Mutational analysis of a minibinder against a Bacillota eL8-family protein

The target was the ribosomal protein eL8/eL30/eS12/Gadd45 domain-containing protein from Bacillota.

Target sequence: MFEELENAENKVVGLKQLLRGLAADEVVMVYIADDADGHVKEQILSAIGEKEIHVVNVESMRELGIRCGIDVAAACAAILKN

Starting minibinder sequence: MSLREVMEEIAEKAGLNEEQKELLVEFAEYLVRKEGGSEEETIKVFRAAEEEVEEAKEEGASPGWIAHIYYDAAYDFMEDLRERRRRRQ

This is the structural model for those sequences.
């Protein structure tokens, strides 16, 4: 459900910020839009690897953008550890 | 040139399709209208990303991946604008 993403003060949007968070072991939850580019999805999943991180698939980039509180599309987002 | 015209030129040069182009234009307009970016600085951010875009094109990147390079530059700028506002308060 998206309530965690909508209410999170510690979220990041976009691939670069998400990958930085994964490398720093700061990510709790990952959101990926179904219509995001395949290379974007591949990089995220490769970076997650064997980590125990919850991955939520979102219907579209437009929907994910709305849930992140922006009026534009988002391919991916993450909630970071406090 | 208007912000839209500049962004359309950037998108066309990058080889983006019409849907990707419109989304990029929409993003630039959002940064200016809703996040407090100036048109000049917003354009500079996307122009600065062109080097990464050109390298990706030389490596055979898809138009979708190329579009994403610009989207990431926009997200980074959005966060910078938001941080500037927090510091002013």
């Amino acid at each position: 459900m998206f309530e965690e993403l909508e209410n999170a003060e510690n979220k990041v949007v976009g691939l670069k910020q998400l990958l930085r968070g994964l490398a720093a072991d700061e990510v709790v939850m990952v959101y990926i839009a179904d219509d995001a580019d395949g290379h974007v999805k591949e990089q995220i999943l490769s970076a997650i690897g064997e980590k125990e991180i919850h991955v939520v698939n979102v219907e579209s980039m437009r929907e994910l953008g709305i849930r992140c509180g922006i009026d534009v599309a988002a391919a991916c987002a993450a909630i970071l550890k406090n | 040139m208007s912000l839209r015209e500049v962004m359309e030129e950037i998108a066309e040069k990058a080889g983006l399709n019409e849907e990707q182009k419109e989304l990029l234009v929409e993003f630039a307009e959002y940064l200016v209208r809703k996040e407090g970016g100036s048109e000049e600085e917003t354009i500079k951010v996307f122009r600065a990303a062109e080097e990464e875009v050109e390298e990706a094109k030389e490596e055979g990147a898809s138009p979708g991946w190329i579009a994403h390079i610009y989207y990431d530059a926009a997200y980074d700028f959005m966060e910078d604008l938001r941080e500037r506002r927090r510091r002013r308060q």

All structures and outcomes described here were predicted computationally, and none was tested by experiment.

1. Mutation F27→W was made on the starting binder, and predicted affinity roughly matched the original. The larger ring kept the contact with target V72 and reached I70, while binder W65 exchanged target H39 and V40 for L19. These shifts may have offset one another. The starting sequence remained the working design.

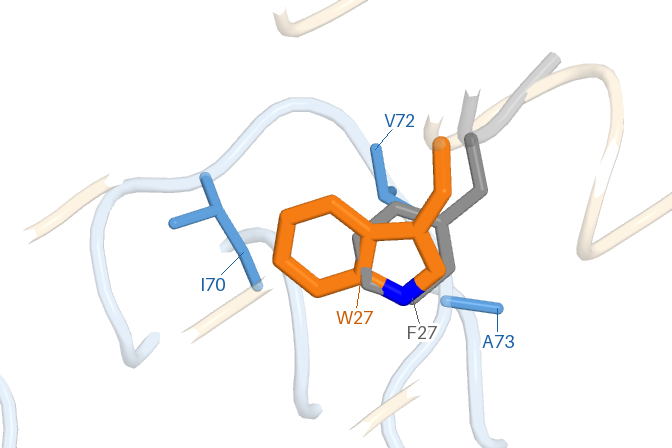
Binder F27→W beside target I70, V72 and A73, with the old side chain in gray, the new one in orange and target residues in blue. The close-ups each come from a single predicted structure, whose polar contacts are dashed; the text follows the consensus of the predictions, so the two can differ.

2. With E52→Q in place, modelled binding stayed about level. The neutral amide gave up the salt bridge to target K16, but binder D76 paired with that lysine instead, which may have compensated. The mutation was not kept.

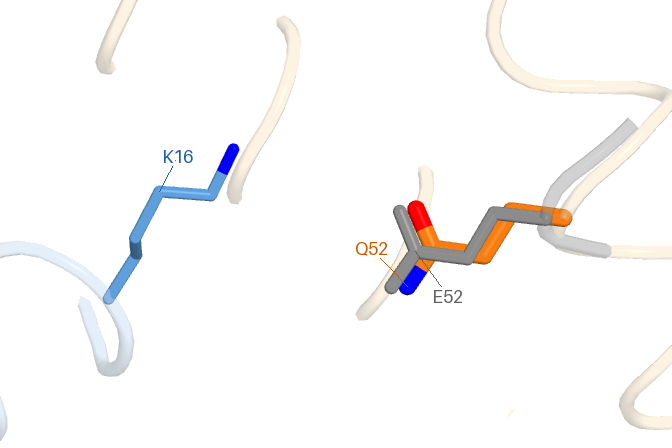
Binder E52→Q with target K16.

3. The Y30→K/H68→L mutant showed reduced predicted binding and was dropped. Binder Y30 had lain across target loop residues I70, D71 and V72, whereas lysine engaged only I70, including a hydrogen bond to its backbone. Leucine, like histidine, touched target L15 and V40. Neither mutation could be blamed individually.

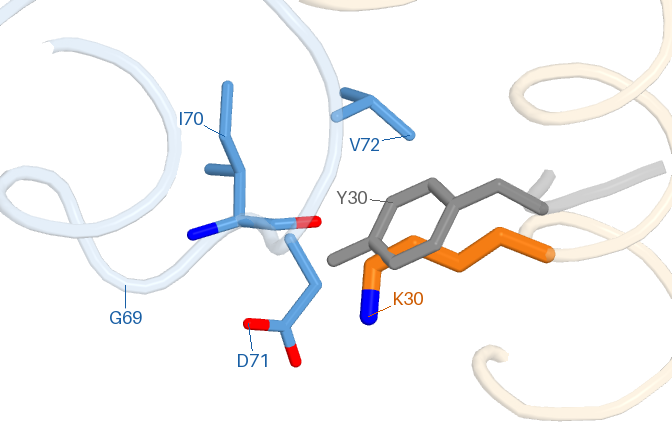
Binder Y30→K against the target loop from G69 to V72.

4. D76→S, compared with the working design, produced roughly equivalent computed binding and was not retained. Serine lost both the hydrogen bond to target Q17 and the salt bridge to R20, suggesting that these polar contacts contributed little net benefit.

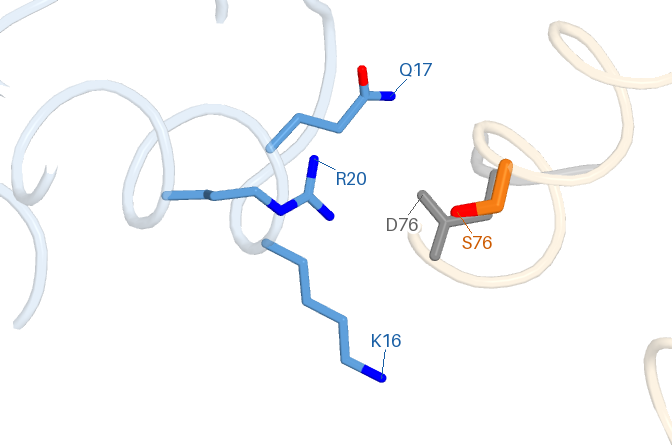
Binder D76→S near target K16, Q17 and R20.

5. The H68→Q/Y75→F mutant was compared with the working design, and its predicted binding was judged far better. Glutamine preserved the contacts with target L15 and V40. Removing the tyrosine hydroxyl cost a hydrogen bond to the backbone of target A73, but the ring now met target I70 and A74 as well as V13 and G14. Binder F75 also formed a backbone hydrogen bond to target Q17, and binder Y71 settled against target M61. A wholly nonpolar ring may have suited this patch better, although the two mutations were not separated. Both were carried forward.

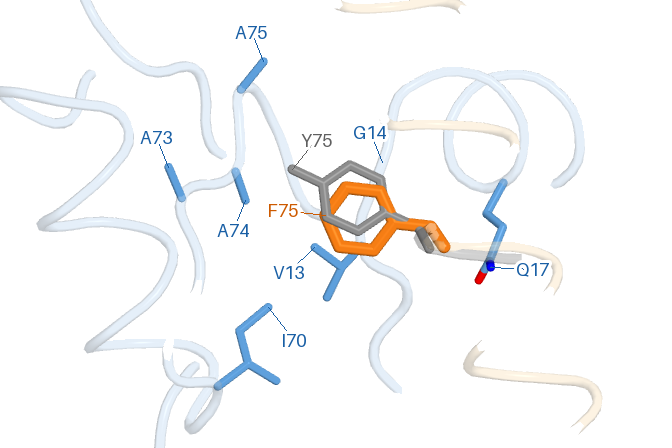
Binder Y75→F among target V13, G14, Q17, I70, A73 and A74.

6. Mutations Y30→N/Y71→N were made on the binder, and expected affinity approximately matched that of the working design. Binder N30 touched only V72 of the target loop, and binder N71 no longer reached target M61. Both rings therefore appeared dispensable in this combination, but the pair was not adopted.

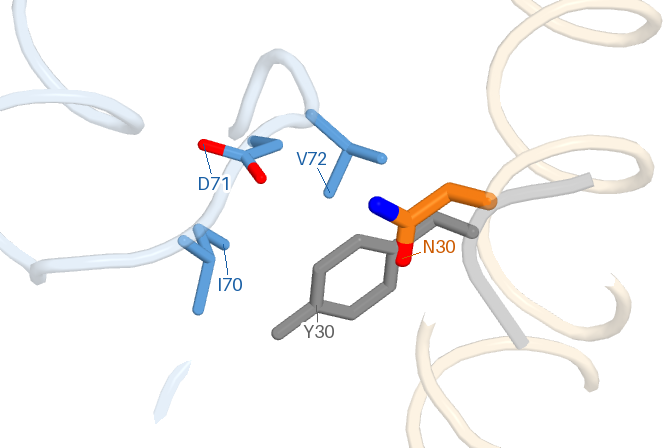
Binder Y30→N beside target I70, D71 and V72.

7. With A74→G in the binder, predicted binding rose. Neither residue, within the fourth helix, made a stable contact with the target. Nearby, however, binder D76 regained its hydrogen bond to target Q17, and binder M78 its contact with target I70, both lost with mutant 5. Glycine usually destabilizes helices, but removing the methyl group may have let this one sit differently. The mutation joined the working design.

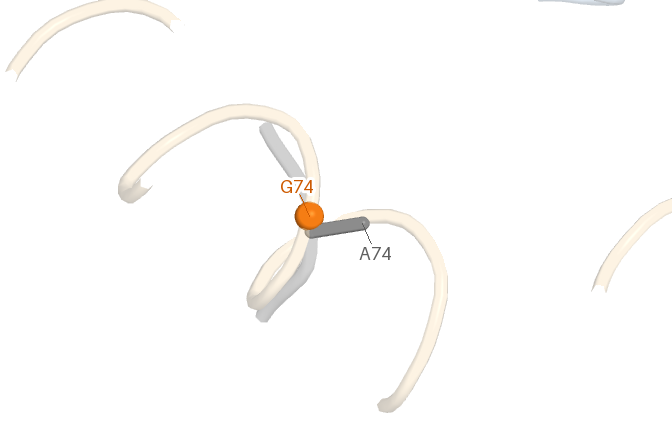
Binder A74→G, with no target residue near enough to be drawn.

8. The F27→V/Q68→F mutant showed reduced binding in the model and was discarded. Valine still touched target V72, and phenylalanine added target A75 to L15 and V40. Meanwhile, binder W65 lost target L15 and Q43, and binder Y71 lost target M61. The new ring may have displaced its neighbours, though valine could also have contributed.

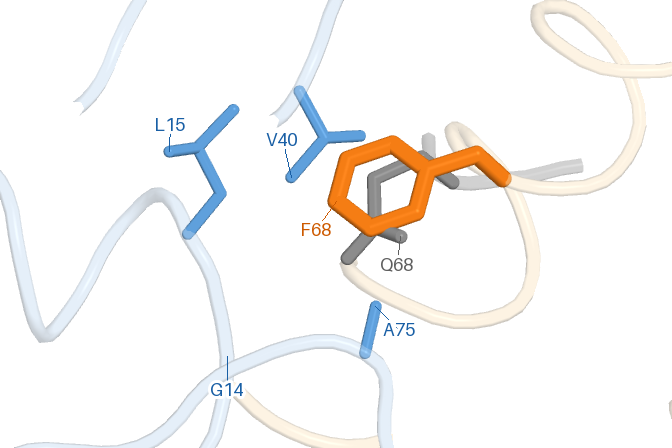
Binder Q68→F with target G14, L15, V40 and A75.

9. F75→H produced looser predicted binding than the working design, so phenylalanine stayed. Histidine retained target V13, G14 and the backbone hydrogen bond to Q17, but lost target I70 and A74. The smaller, more polar ring probably covered this nonpolar surface less well.

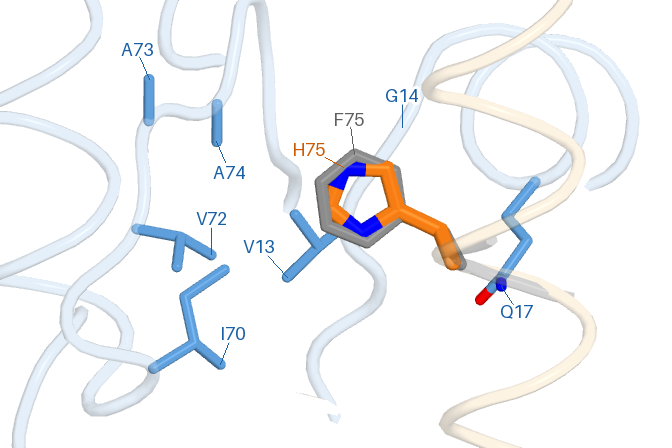
Binder F75→H among target V13, G14, Q17, I70 and A74.

10. The Y30→M/R82→P mutant was assessed next, and its computed binding was judged far worse. Methionine kept only target V72 of the tyrosine's three partners, and binder M78 came away from target I70, which binder R82 had only grazed. Mutant 6 had tolerated a similar loss at position 30, so disruption of the fourth helix by proline was a plausible but unproven cause. Neither mutation was kept.

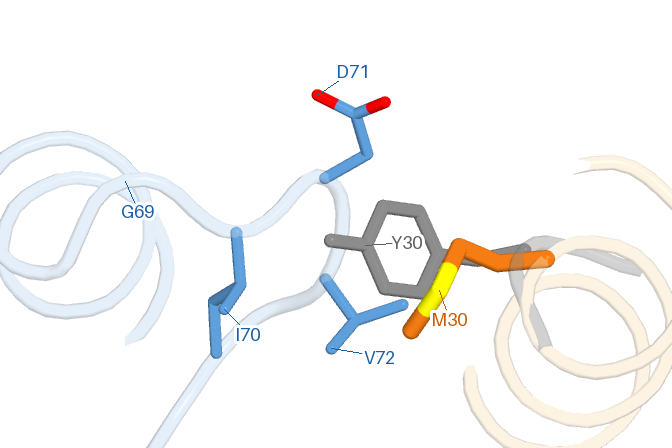
Binder Y30→M against target G69, I70, D71 and V72.

11. Mutations G64→N/D72→V were made on the binder, and predicted affinity decreased sharply. Binder G64 had lightly touched target D37, while binder D72 had hydrogen-bonded to the backbone of target L15 and K16. The mutant could not be placed reliably on the target, leaving its contacts unknown. A valine side chain cannot form those bonds, and asparagine may have crowded D37, so either could have mattered. The pair was rejected.

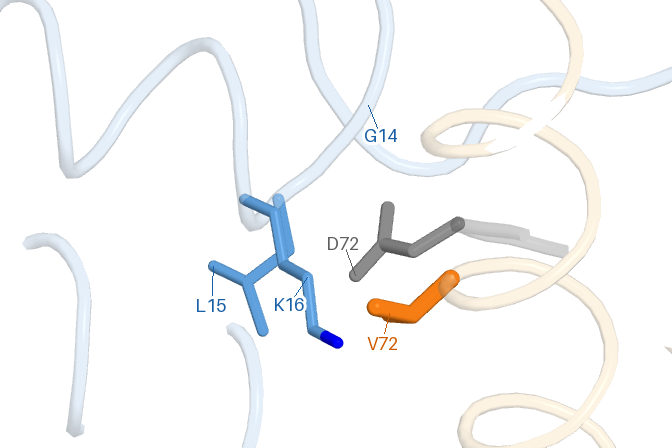
Binder D72→V with target G14, L15 and K16.

12. With F27→Y in place, modelled binding fell steeply, and the mutation was dropped. Tyrosine rested against target V72 just as phenylalanine had, so the contacts did not explain the result. Because the larger tryptophan had been tolerated in the starting design, the hydroxyl was a likelier cause than bulk.

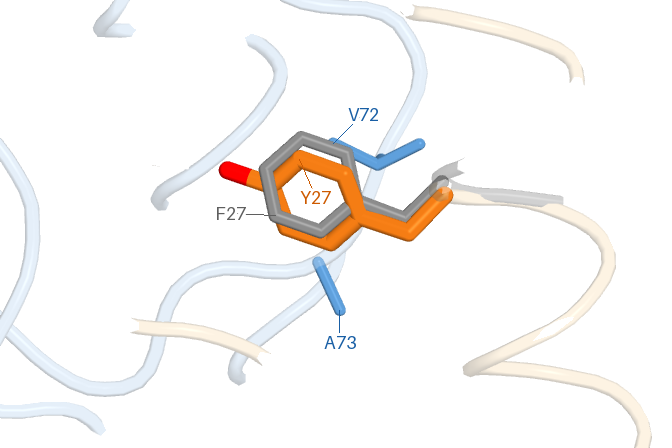
Binder F27→Y beside target V72 and A73.

13. The F27→L mutant showed improved predicted binding and became the working design. Leucine, in the second helix, only brushed target V72, and binder M78 lost target I70. The contacts thus offered no explanation, although leucine may have fitted better within the binder itself.

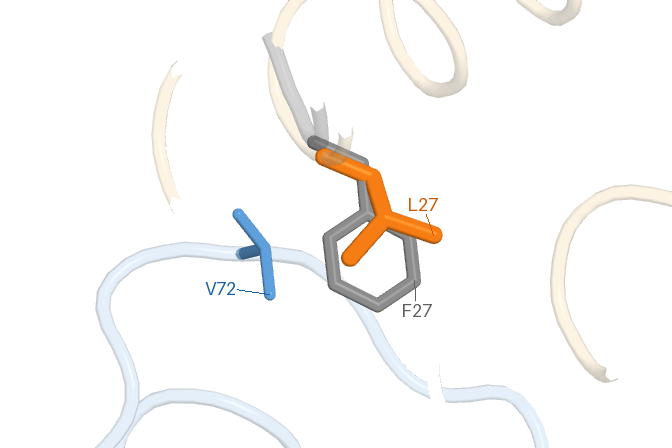
Binder F27→L beside target V72.

14. W65→L, compared with the working design, produced about equivalent predicted binding and was not adopted. Leucine held target H39 and V40 but not L15 or Q43. New contacts, including a hydrogen bond from binder S62 to target H39, may have balanced the losses here and elsewhere.

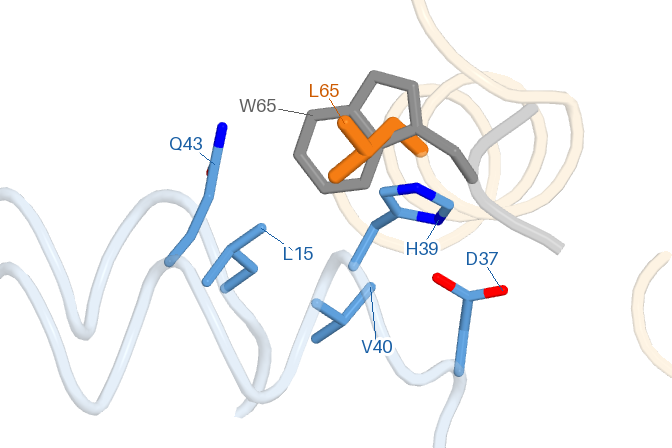
Binder W65→L among target L15, D37, H39, V40 and Q43.

15. The Q68→P mutant was set against the working design, and its modelled binding was judged far worse. Proline kept target V40 but lost L15. Lacking a backbone amide hydrogen, it probably also distorted the fourth helix, which carried most of the interface. Glutamine was retained.

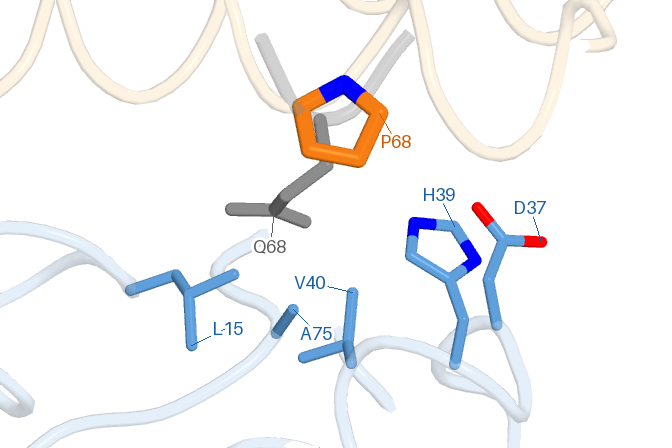
Binder Q68→P near target L15, H39 and V40.

16. Mutation F75→L was made on the binder, and expected affinity decreased. Leucine touched only target V13, losing target G14, A74 and Q17, and binder D72 lost its hydrogen bond to the backbone of target K16. Nonpolar character alone was apparently no substitute for the broad ring, and the working design was unchanged.

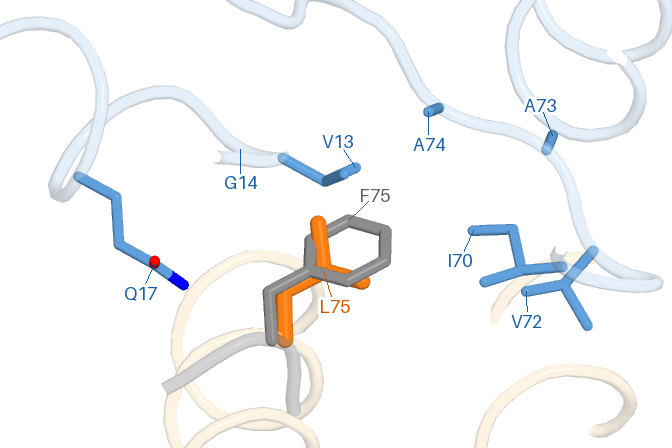
Binder F75→L among target V13, G14, Q17 and A74.

17. With D72→T/D76→N in place, predicted binding fell, and the pair was set aside. Threonine made only glancing contact with target L15 and K16, without the bonds to their backbone. Asparagine kept the hydrogen bond to target Q17 but lost the salt bridge to R20. Since mutant 4 had tolerated losing that bridge, binder position 72 was the likelier cause.

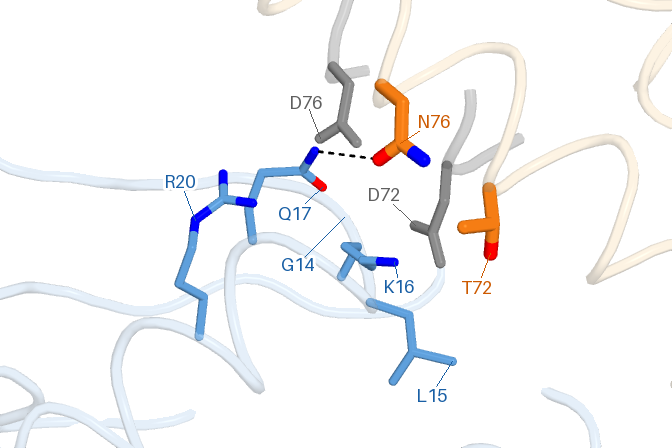
Binder D72→T/D76→N with target L15, K16, Q17 and R20.

The best design overall carried F27→L/H68→Q/A74→G/Y75→F. It was predicted to bind far better than the starting design, with a confidently modelled interface.

Final sequence: MSLREVMEEIAEKAGLNEEQKELLVELAEYLVRKEGGSEEETIKVFRAAEEEVEEAKEEGASPGWIAQIYYDAGFDFMEDLRERRRRRQ

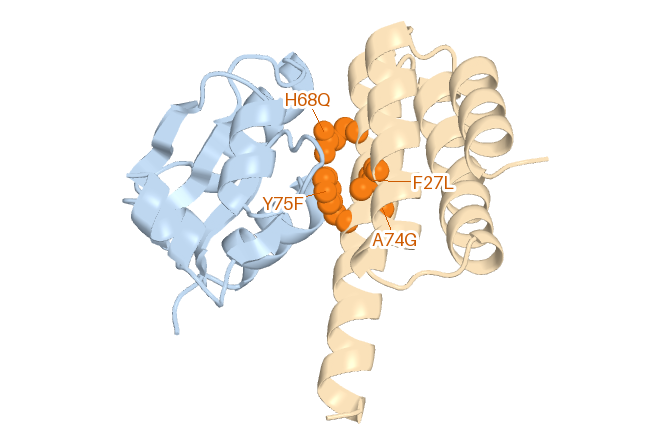
The final complex, with the target in pale blue, the binder in pale orange and the side chains that differ from the start as orange spheres.

Taken together, the predictions favored a binder whose fourth helix lay against target residues V13 to Q17. At binder position 75 they favored a nonpolar aromatic ring over target V13, G14 and A74, with phenylalanine outperforming histidine and leucine. At binder position 72 they favored aspartate, which accepted hydrogen bonds from the backbone of target L15 and K16, although this evidence came only from double mutants. Binder Q68, against target L15 and V40, was likewise favored only as part of a pair. Binder L27 and G74 each improved predicted binding despite little or no direct contact.

Binder E52, W65 and D76 each tolerated the single substitution tried, and Y30 and Y71 tolerated joint replacement by asparagine, so a modelled contact was not necessarily an essential one. The predictions weighed most heavily against tyrosine at binder position 27, the G64→N/D72→V pair and proline in the fourth helix, clearly at position 68 and possibly at 82.